# Designing a minibinder for a nucleotidyltransferase domain

The target is a nucleotidyltransferase domain-containing protein from the PVC group.

Target sequence: MSGARTVERRRAPQLARRYARALRAELAGQVRLITLYGSRARGDAHAGSDYDFLVVLDSPTQKERETVMATGAQLLLETDQLCTALVYSPEQWEQVQQSPLGWNILREGVEL

Starting binder sequence: MSEKELIELFLKKIEDFEKIMKSVSSDERLERLFKRVKSKAKKNPEKYIPAWPALLAVFVKRLLKSR

Modelled complex:
């Protein structure tokens, strides 16, 4: 693996790595993809910037969507950092990739 | 209900909770955090409507602990 890819993974903020670990612990093998995007992924965030996540789950149920939201809320309680997520099925993620949001996530996202 | 009406109802619920929070707490840090959430919800309702029940629970927990 090239050094550029290693540097990108090492640059993922600690909070984002903590979020991904917590989410996988709660949802086990249902998680297809977790990506940090927005200013925290670009590196131009300020202290008040959110942590924005894309979460792709296999066939997400309402209970699983609630679990994702609760994970972010628990981190807010513990760290005062706002963590929000967009939760999609793989099919929904394919559709979003046809939009400016999807283009930005694909361009700037940091996979976790 | 229309999408616009749903968003307006959601924002009304946020405003109502803010009034309650201010009436039972003088925690300025919590108020500032909530104001950030409110501001972002106005700008990105699609992201924050689904998250609101979990966010509300966090703020309620913080209020109960501060008593």
């Amino acid at each position: 693996m090239s050094g550029a890819r290693t540097v990108e993974r090492r640059r993922a903020p600690q909070l984002a790595r903590r979020y991904a670990r917590a989410l996988r612990a709660e949802l086990a093998g249902q998680v297809r993809l977790i990506t940090l995007y927005g200013s925290r992924a670009r590196g131009d965030a300020h202290a008040g910037s959110d942590y924005d996540f894309l979460v792709v789950l296999d066939s997400p149920t309402q209970k699983e969507r609630e679990t994702v939201m609760a994970t972010g809320a628990q981190l807010l309680l513990e760290t005062d950092q706002l963590c929000t997520a967009l939760v999609y099925s793989p099919e929904q993620w394919e559709q979003v990739q046809q939009s400016p949001l999807g283009w930005n996530i694909l361009r700037e996202g940091v996979e976790l | 209900m229309s999408e616009k009406e749903l968003i307006e109802l959601f924002l009304k619920k946020i405003e109502d909770f803010e009034k309650i929070m201010k009436s039972v707490s003088s925690d300025e840090r919590l108020e500032r955090l909530f104001k950030r959430v409110k501001s972002k919800a106005k700008k990105n309702p699609e992201k924050y409507i689904p998250a609101w029940p979990a966010l509300l629970a966090v703020f309620v927990k913080r209020l109960l602990k501060s008593r």

All structures and binding effects described here come from computation, not measurement.

## The interface from Leu77 to Asp50

What happens when R62K shortens a basic side chain in the binder's helix 4? The change is predicted to improve binding. Arg62 only grazes the target's Leu77, whereas Lys62 rests against it, hydrogen-bonds to its backbone and forms a salt bridge with the target's Asp80. Lysine appears to fit better where this target helix ends, and R62K becomes the incumbent, the best design so far.

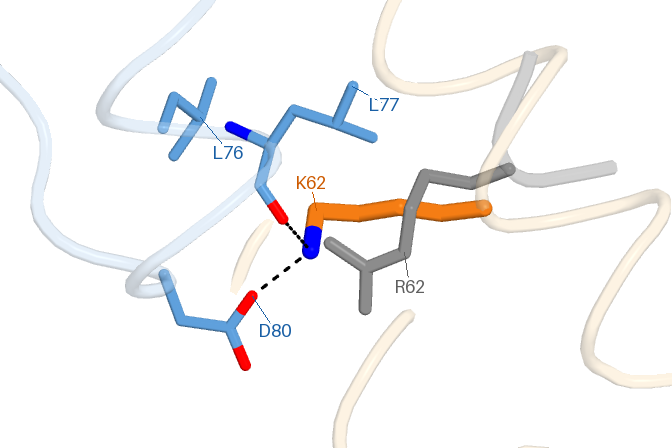
R62K is shown near Leu76, Leu77 and Asp80, with the old side chain gray, the new one orange and target residues blue. Here and below, any dashes link polar atoms that lie close in one sampled model; some don't hold up in repeat predictions, and the text doesn't count them.

Can leucine replace lysine in helix 2, as in K40L? The predicted effect is strongly negative. Lys40 lies against the target's Asp50 and pairs with its charge, while Leu40 contacts the target's Leu82 and Thr84 instead. The binder's Lys47 also loses its hydrogen bond to Thr84. Nonpolar contact seems a poor exchange for a salt bridge here, so Lys40 stays.

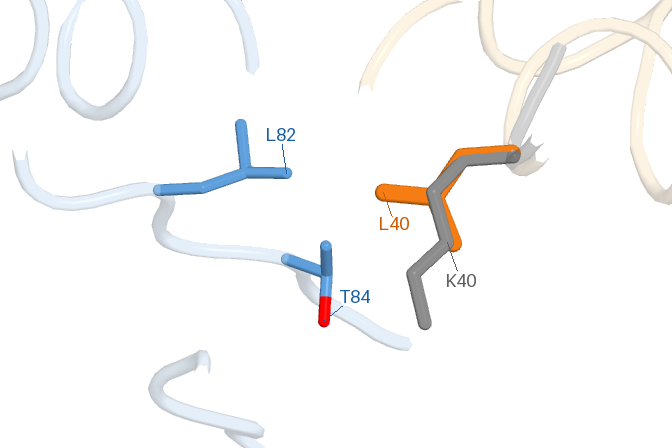
K40L is shown with the target's Leu82 and Thr84.

How does L33Q fare, making another position in helix 2 polar? This variant is expected to be a stronger binder. Leu33 sits against the target's Leu76 and Asp80. In a shifted pose, Gln33 contacts Leu76 and Leu77 and hydrogen-bonds to their backbones and to Asp80. The binder's Arg29 and Arg36 gain hydrogen bonds to the target backbone too.

A helix end exposes carbonyl groups, which probably explains why an amide suits this spot. The incumbent is now R62K/L33Q.

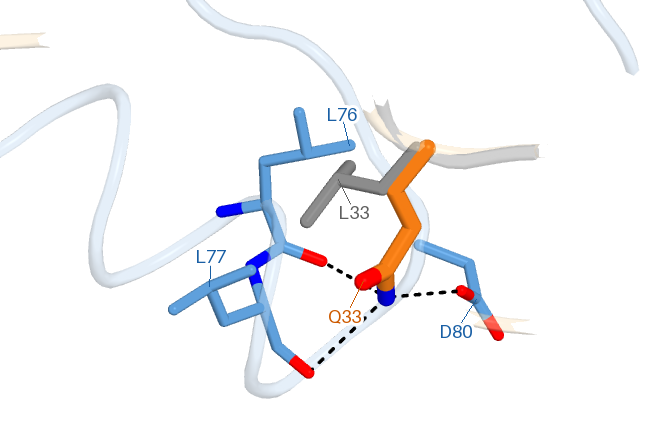
L33Q is shown with the target's Leu76, Leu77 and Asp80.

## The Met69 patch and nearby binder positions

Does D27S, in the loop before helix 2, make a difference? It is predicted to impair binding severely. Neither Asp27 nor Ser27 keeps in contact with the target, so direct interactions do not explain the result. Aspartate may help stabilize the start of the helix, and it is retained.

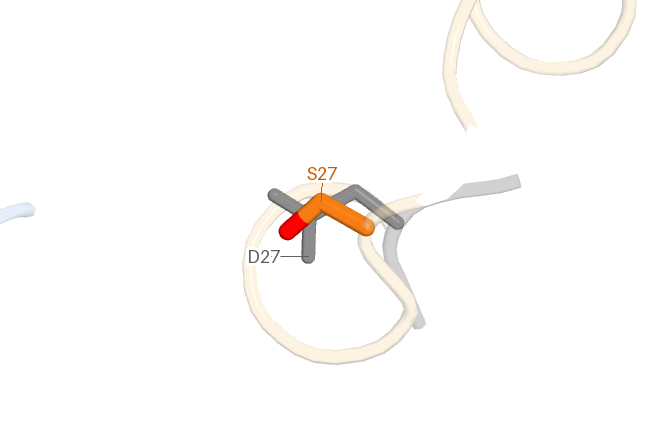
D27S is shown with no target residue close enough to draw.

What follows from A54E in helix 4? A much weaker binder is expected. Ala54 nestles against the target's Glu66. Glu54 also reaches the target's Met69, but brings a negative charge close to Glu66, while the binder's Tyr48 loses Met69 and its Ala51 loses Glu66. Repulsion and added bulk are plausible causes, and alanine stays.

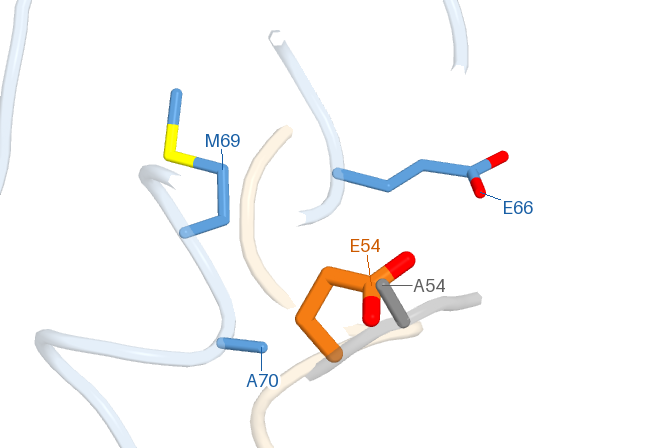
A54E is shown with the target's Glu66, Met69 and Ala70.

How does Y48S, in helix 3, compare with the incumbent? It is predicted to be highly deleterious. The Tyr48 ring lies against the target's Met69 and Thr84, whereas serine hardly reaches Met69. Farther away, the binder's Arg29 loses its salt bridge to Asp80, and its Gln33 and Arg36 lose hydrogen bonds to the target backbone. The ring may steady the whole pose, and the change is dropped.

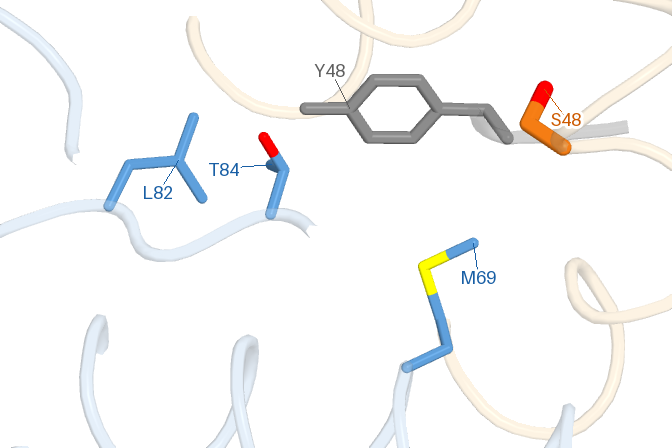
Y48S is shown with the target's Met69, Leu82 and Thr84.

What about P45K, earlier in that helix? The predicted effect is large and negative. Neither residue has a lasting target contact, yet the binder's Arg36 loses its hydrogen bond to the backbone of Gly48, and its Lys40 no longer lies against Asp50. Proline's rigidity may help position this part of the binder. Pro45 remains.

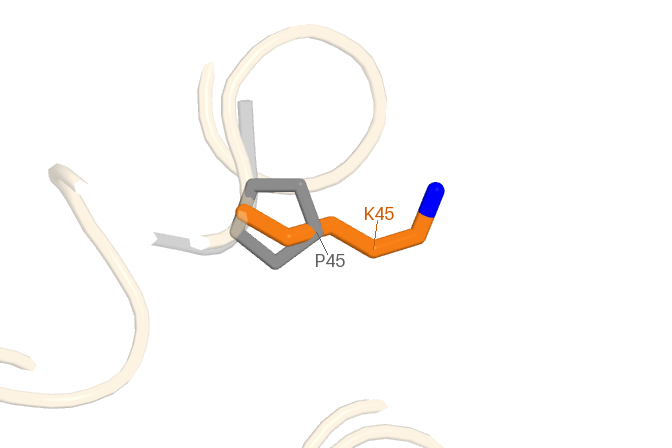
P45K is shown with no target residue close enough to draw.

Suppose position 48 takes glutamate, in Y48E? This is predicted to impair binding, though less than serine does. Glu48 only brushes the target's Met69 and gives up Thr84. Gln33 and Arg36 again lose hydrogen bonds to the target backbone. Neither replacement covers the patch as tyrosine does, suggesting that a broad side chain matters, and the incumbent keeps Tyr48.

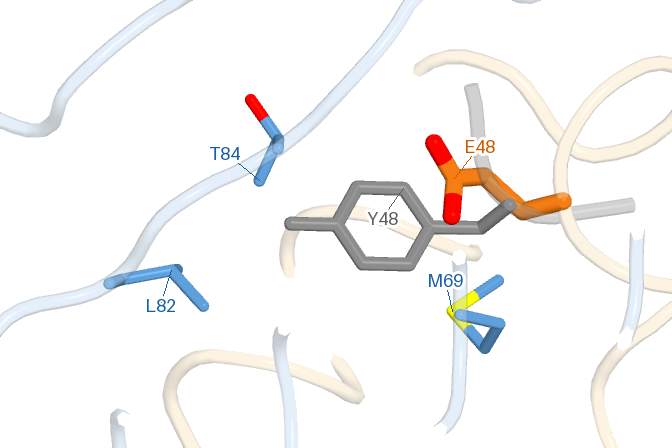
Y48E is shown with the target's Met69, Leu82 and Thr84.

## Helix 1, behind the interface

What does reversing a charge with E15K do? It is predicted to be roughly neutral. Neither Glu15 nor Lys15 engages the target steadily, which is consistent with a position that tolerates either charge. The incumbent is unchanged.

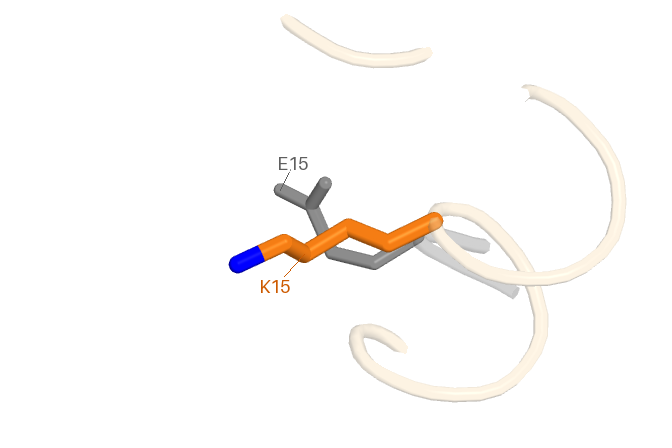
E15K is shown with no target residue close enough to draw.

And K19P, one turn along? Binding is predicted to suffer greatly. Position 19 has no stable target contact with either residue, but proline lacks the backbone hydrogen that a helix needs and may distort the fold. The binder's Arg36 loses its salt bridge to Asp50 and its Tyr48 loses Met69, although Lys47 picks up Asp50. Lys19 is kept.

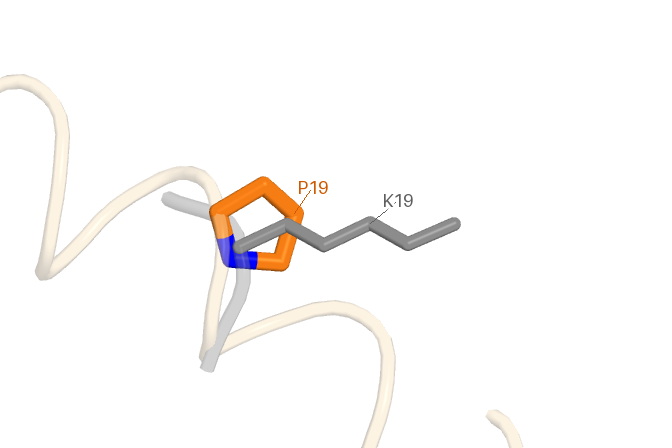
K19P is shown with no target residue close enough to draw.

## The surface facing Leu76 and Leu77

How does the binder respond to R29Y, near the start of helix 2? The predicted effect is sharply negative. Arg29 hydrogen-bonds to the backbone of the target's Leu77 and forms a salt bridge with Asp80, a charge pairing that tyrosine cannot supply. The variant's placement is too uncertain to assign new contacts, and it is set aside.

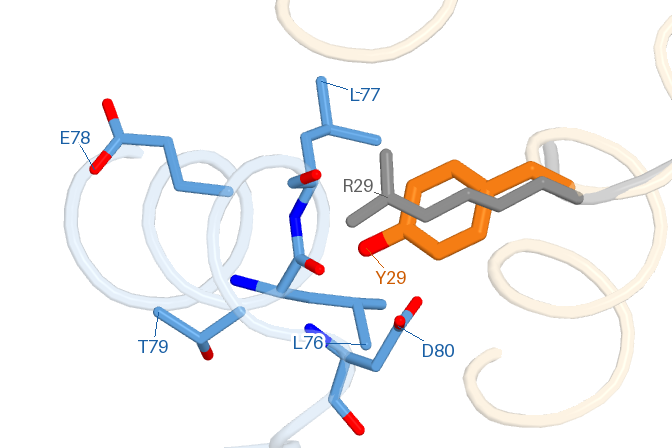
R29Y is laid onto the earlier pose, beside the target's Leu76, Leu77, Glu78, Thr79 and Asp80.

What comes of V37T, which swaps a methyl for a hydroxyl in the same helix? It is expected to be a far weaker binder. Val37 makes only glancing contact with the target's Leu76 and Leu82, and the threonine variant yields no reliable pose, leaving the cause unclear. A polar group may be poorly accommodated in these nonpolar surroundings. Valine stays.

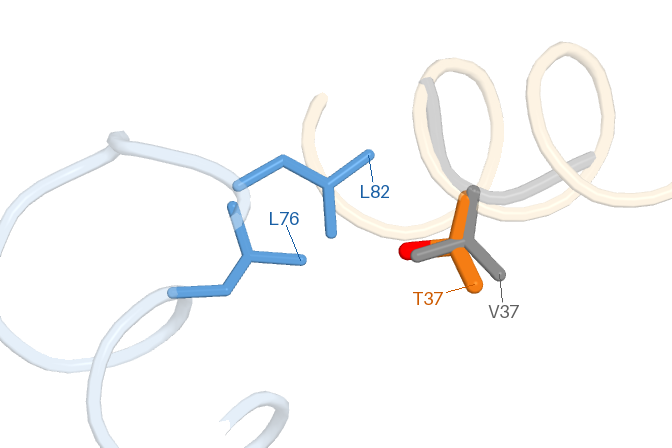
V37T is laid onto the earlier pose, beside the target's Leu76 and Leu82.

What if K62E makes position 62 acidic? The change is predicted to be deleterious. In the incumbent, Lys62 simply rests on the target's Leu77, and Glu62 does likewise. Elsewhere, the binder's Gln33 loses its packing on Leu76 and its Arg36 lets go of Gly48 and Asp50. A negative charge is probably unwelcome near the target's Asp80, and lysine is retained.

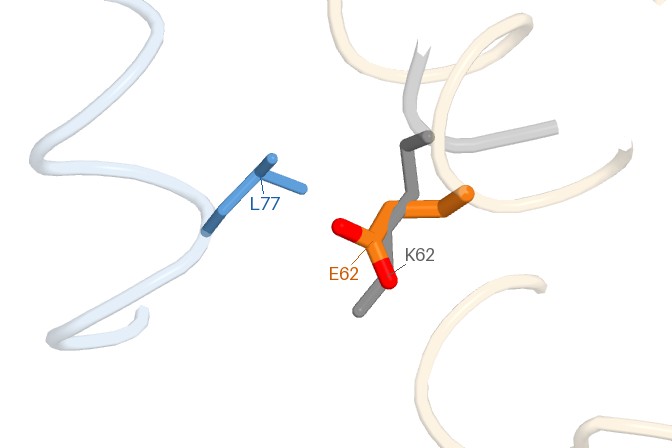
K62E is shown with the target's Leu77.

How does a larger side chain in helix 2 perform, in L30Y? It is predicted to impair binding substantially. Tyr30 makes fuller contact with the target's Leu77 than Leu30 does. However, the binder's Arg29 loses its links to Leu77 and Asp80, with Arg32 pairing with Asp80 instead, and Arg36 loses Asp50. The ring seems to gain packing at the expense of the polar network, so Leu30 stays.

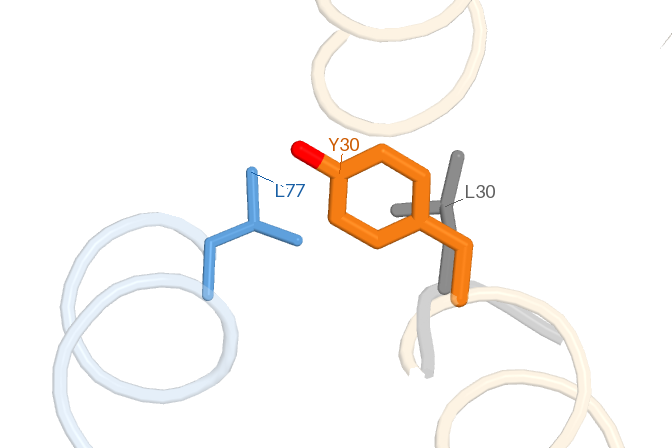
L30Y is shown with the target's Leu77.

What does F59L do in helix 4? The predicted effect is heavily negative. Both Phe59 and Leu59 contact the target's Leu77, but the pose shifts. The binder's Arg29 detaches from Leu77 and Asp80, and its Gln33 loses the hydrogen bond to Leu76's backbone. Phenylalanine's bulk may hold these partners in register, and it is kept.

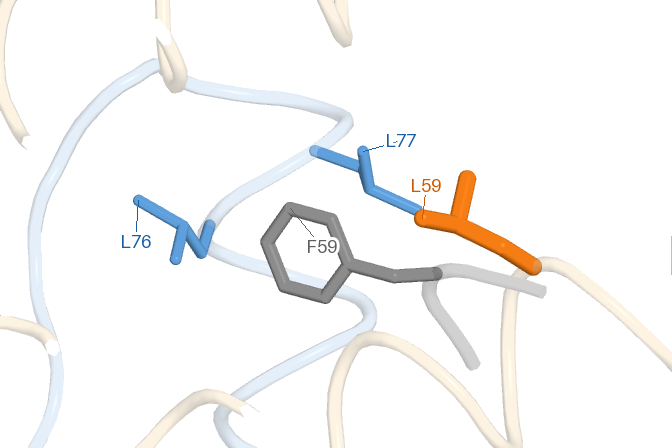
F59L is shown with the target's Leu76 and Leu77.

Where does R29Q lead, with an amide in place of arginine? A much weaker binder is expected. Gln29 maintains no target contact, giving up arginine's links to Leu77 and Asp80, and the binder's Arg36 loses Gly48 and Asp50. Together with the tyrosine result, this suggests that position 29 needs both reach and positive charge. Arg29 remains.

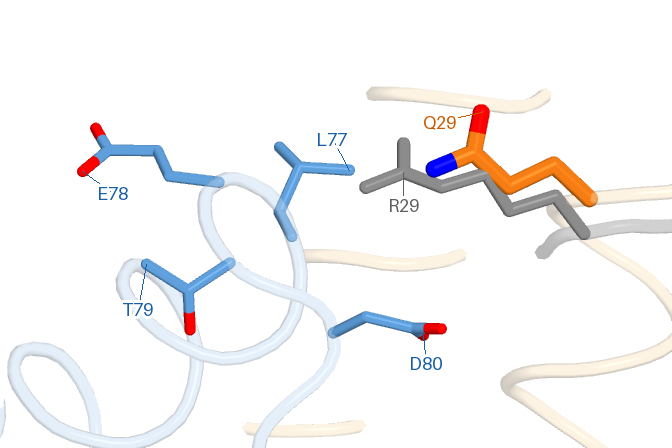
R29Q is shown with the target's Leu77, Glu78, Thr79 and Asp80.

## What this target wants

The best design overall is R62K/L33Q. It has a confidently modelled interface and is predicted to bind far better than the starting design.

Final binder sequence: MSEKELIELFLKKIEDFEKIMKSVSSDERLERQFKRVKSKAKKNPEKYIPAWPALLAVFVKKLLKSR

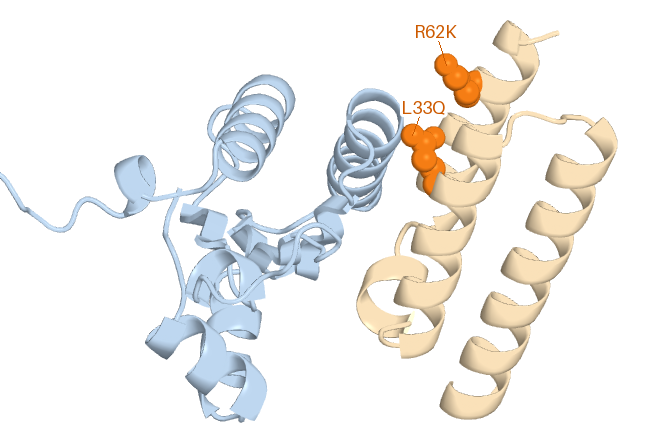
The final complex shows the target in pale blue and the binder in pale orange, with the side chains changed by R62K/L33Q as orange spheres.

The predictions favor basic binder residues facing the target's aspartates: Arg29 for Asp80, Arg36 for Asp50, Lys40 for Asp50 and Asp52, and Lys47 for Asp52. At the target's helix end around Leu76 and Leu77, they favor hydrogen-bond donors, especially Gln33, with lysine preferred at nearby position 62.

They also favor well-fitted packing: the broad Tyr48 ring on the target's Met69 and Thr84, small Ala54 beside Glu66, and Phe59 against Leu77. The binder's Ala51, Leu55 and Val58 add contacts along that target helix, though no trial changes them.

The predictions argue against acidic residues at binder positions 48, 54 and 62, removing the charge at 29 or 40, extra bulk at 30, threonine at 37 and proline in the middle of helix 1. They also favor keeping Asp27 and Pro45, which appear to matter without any steady contact with the target.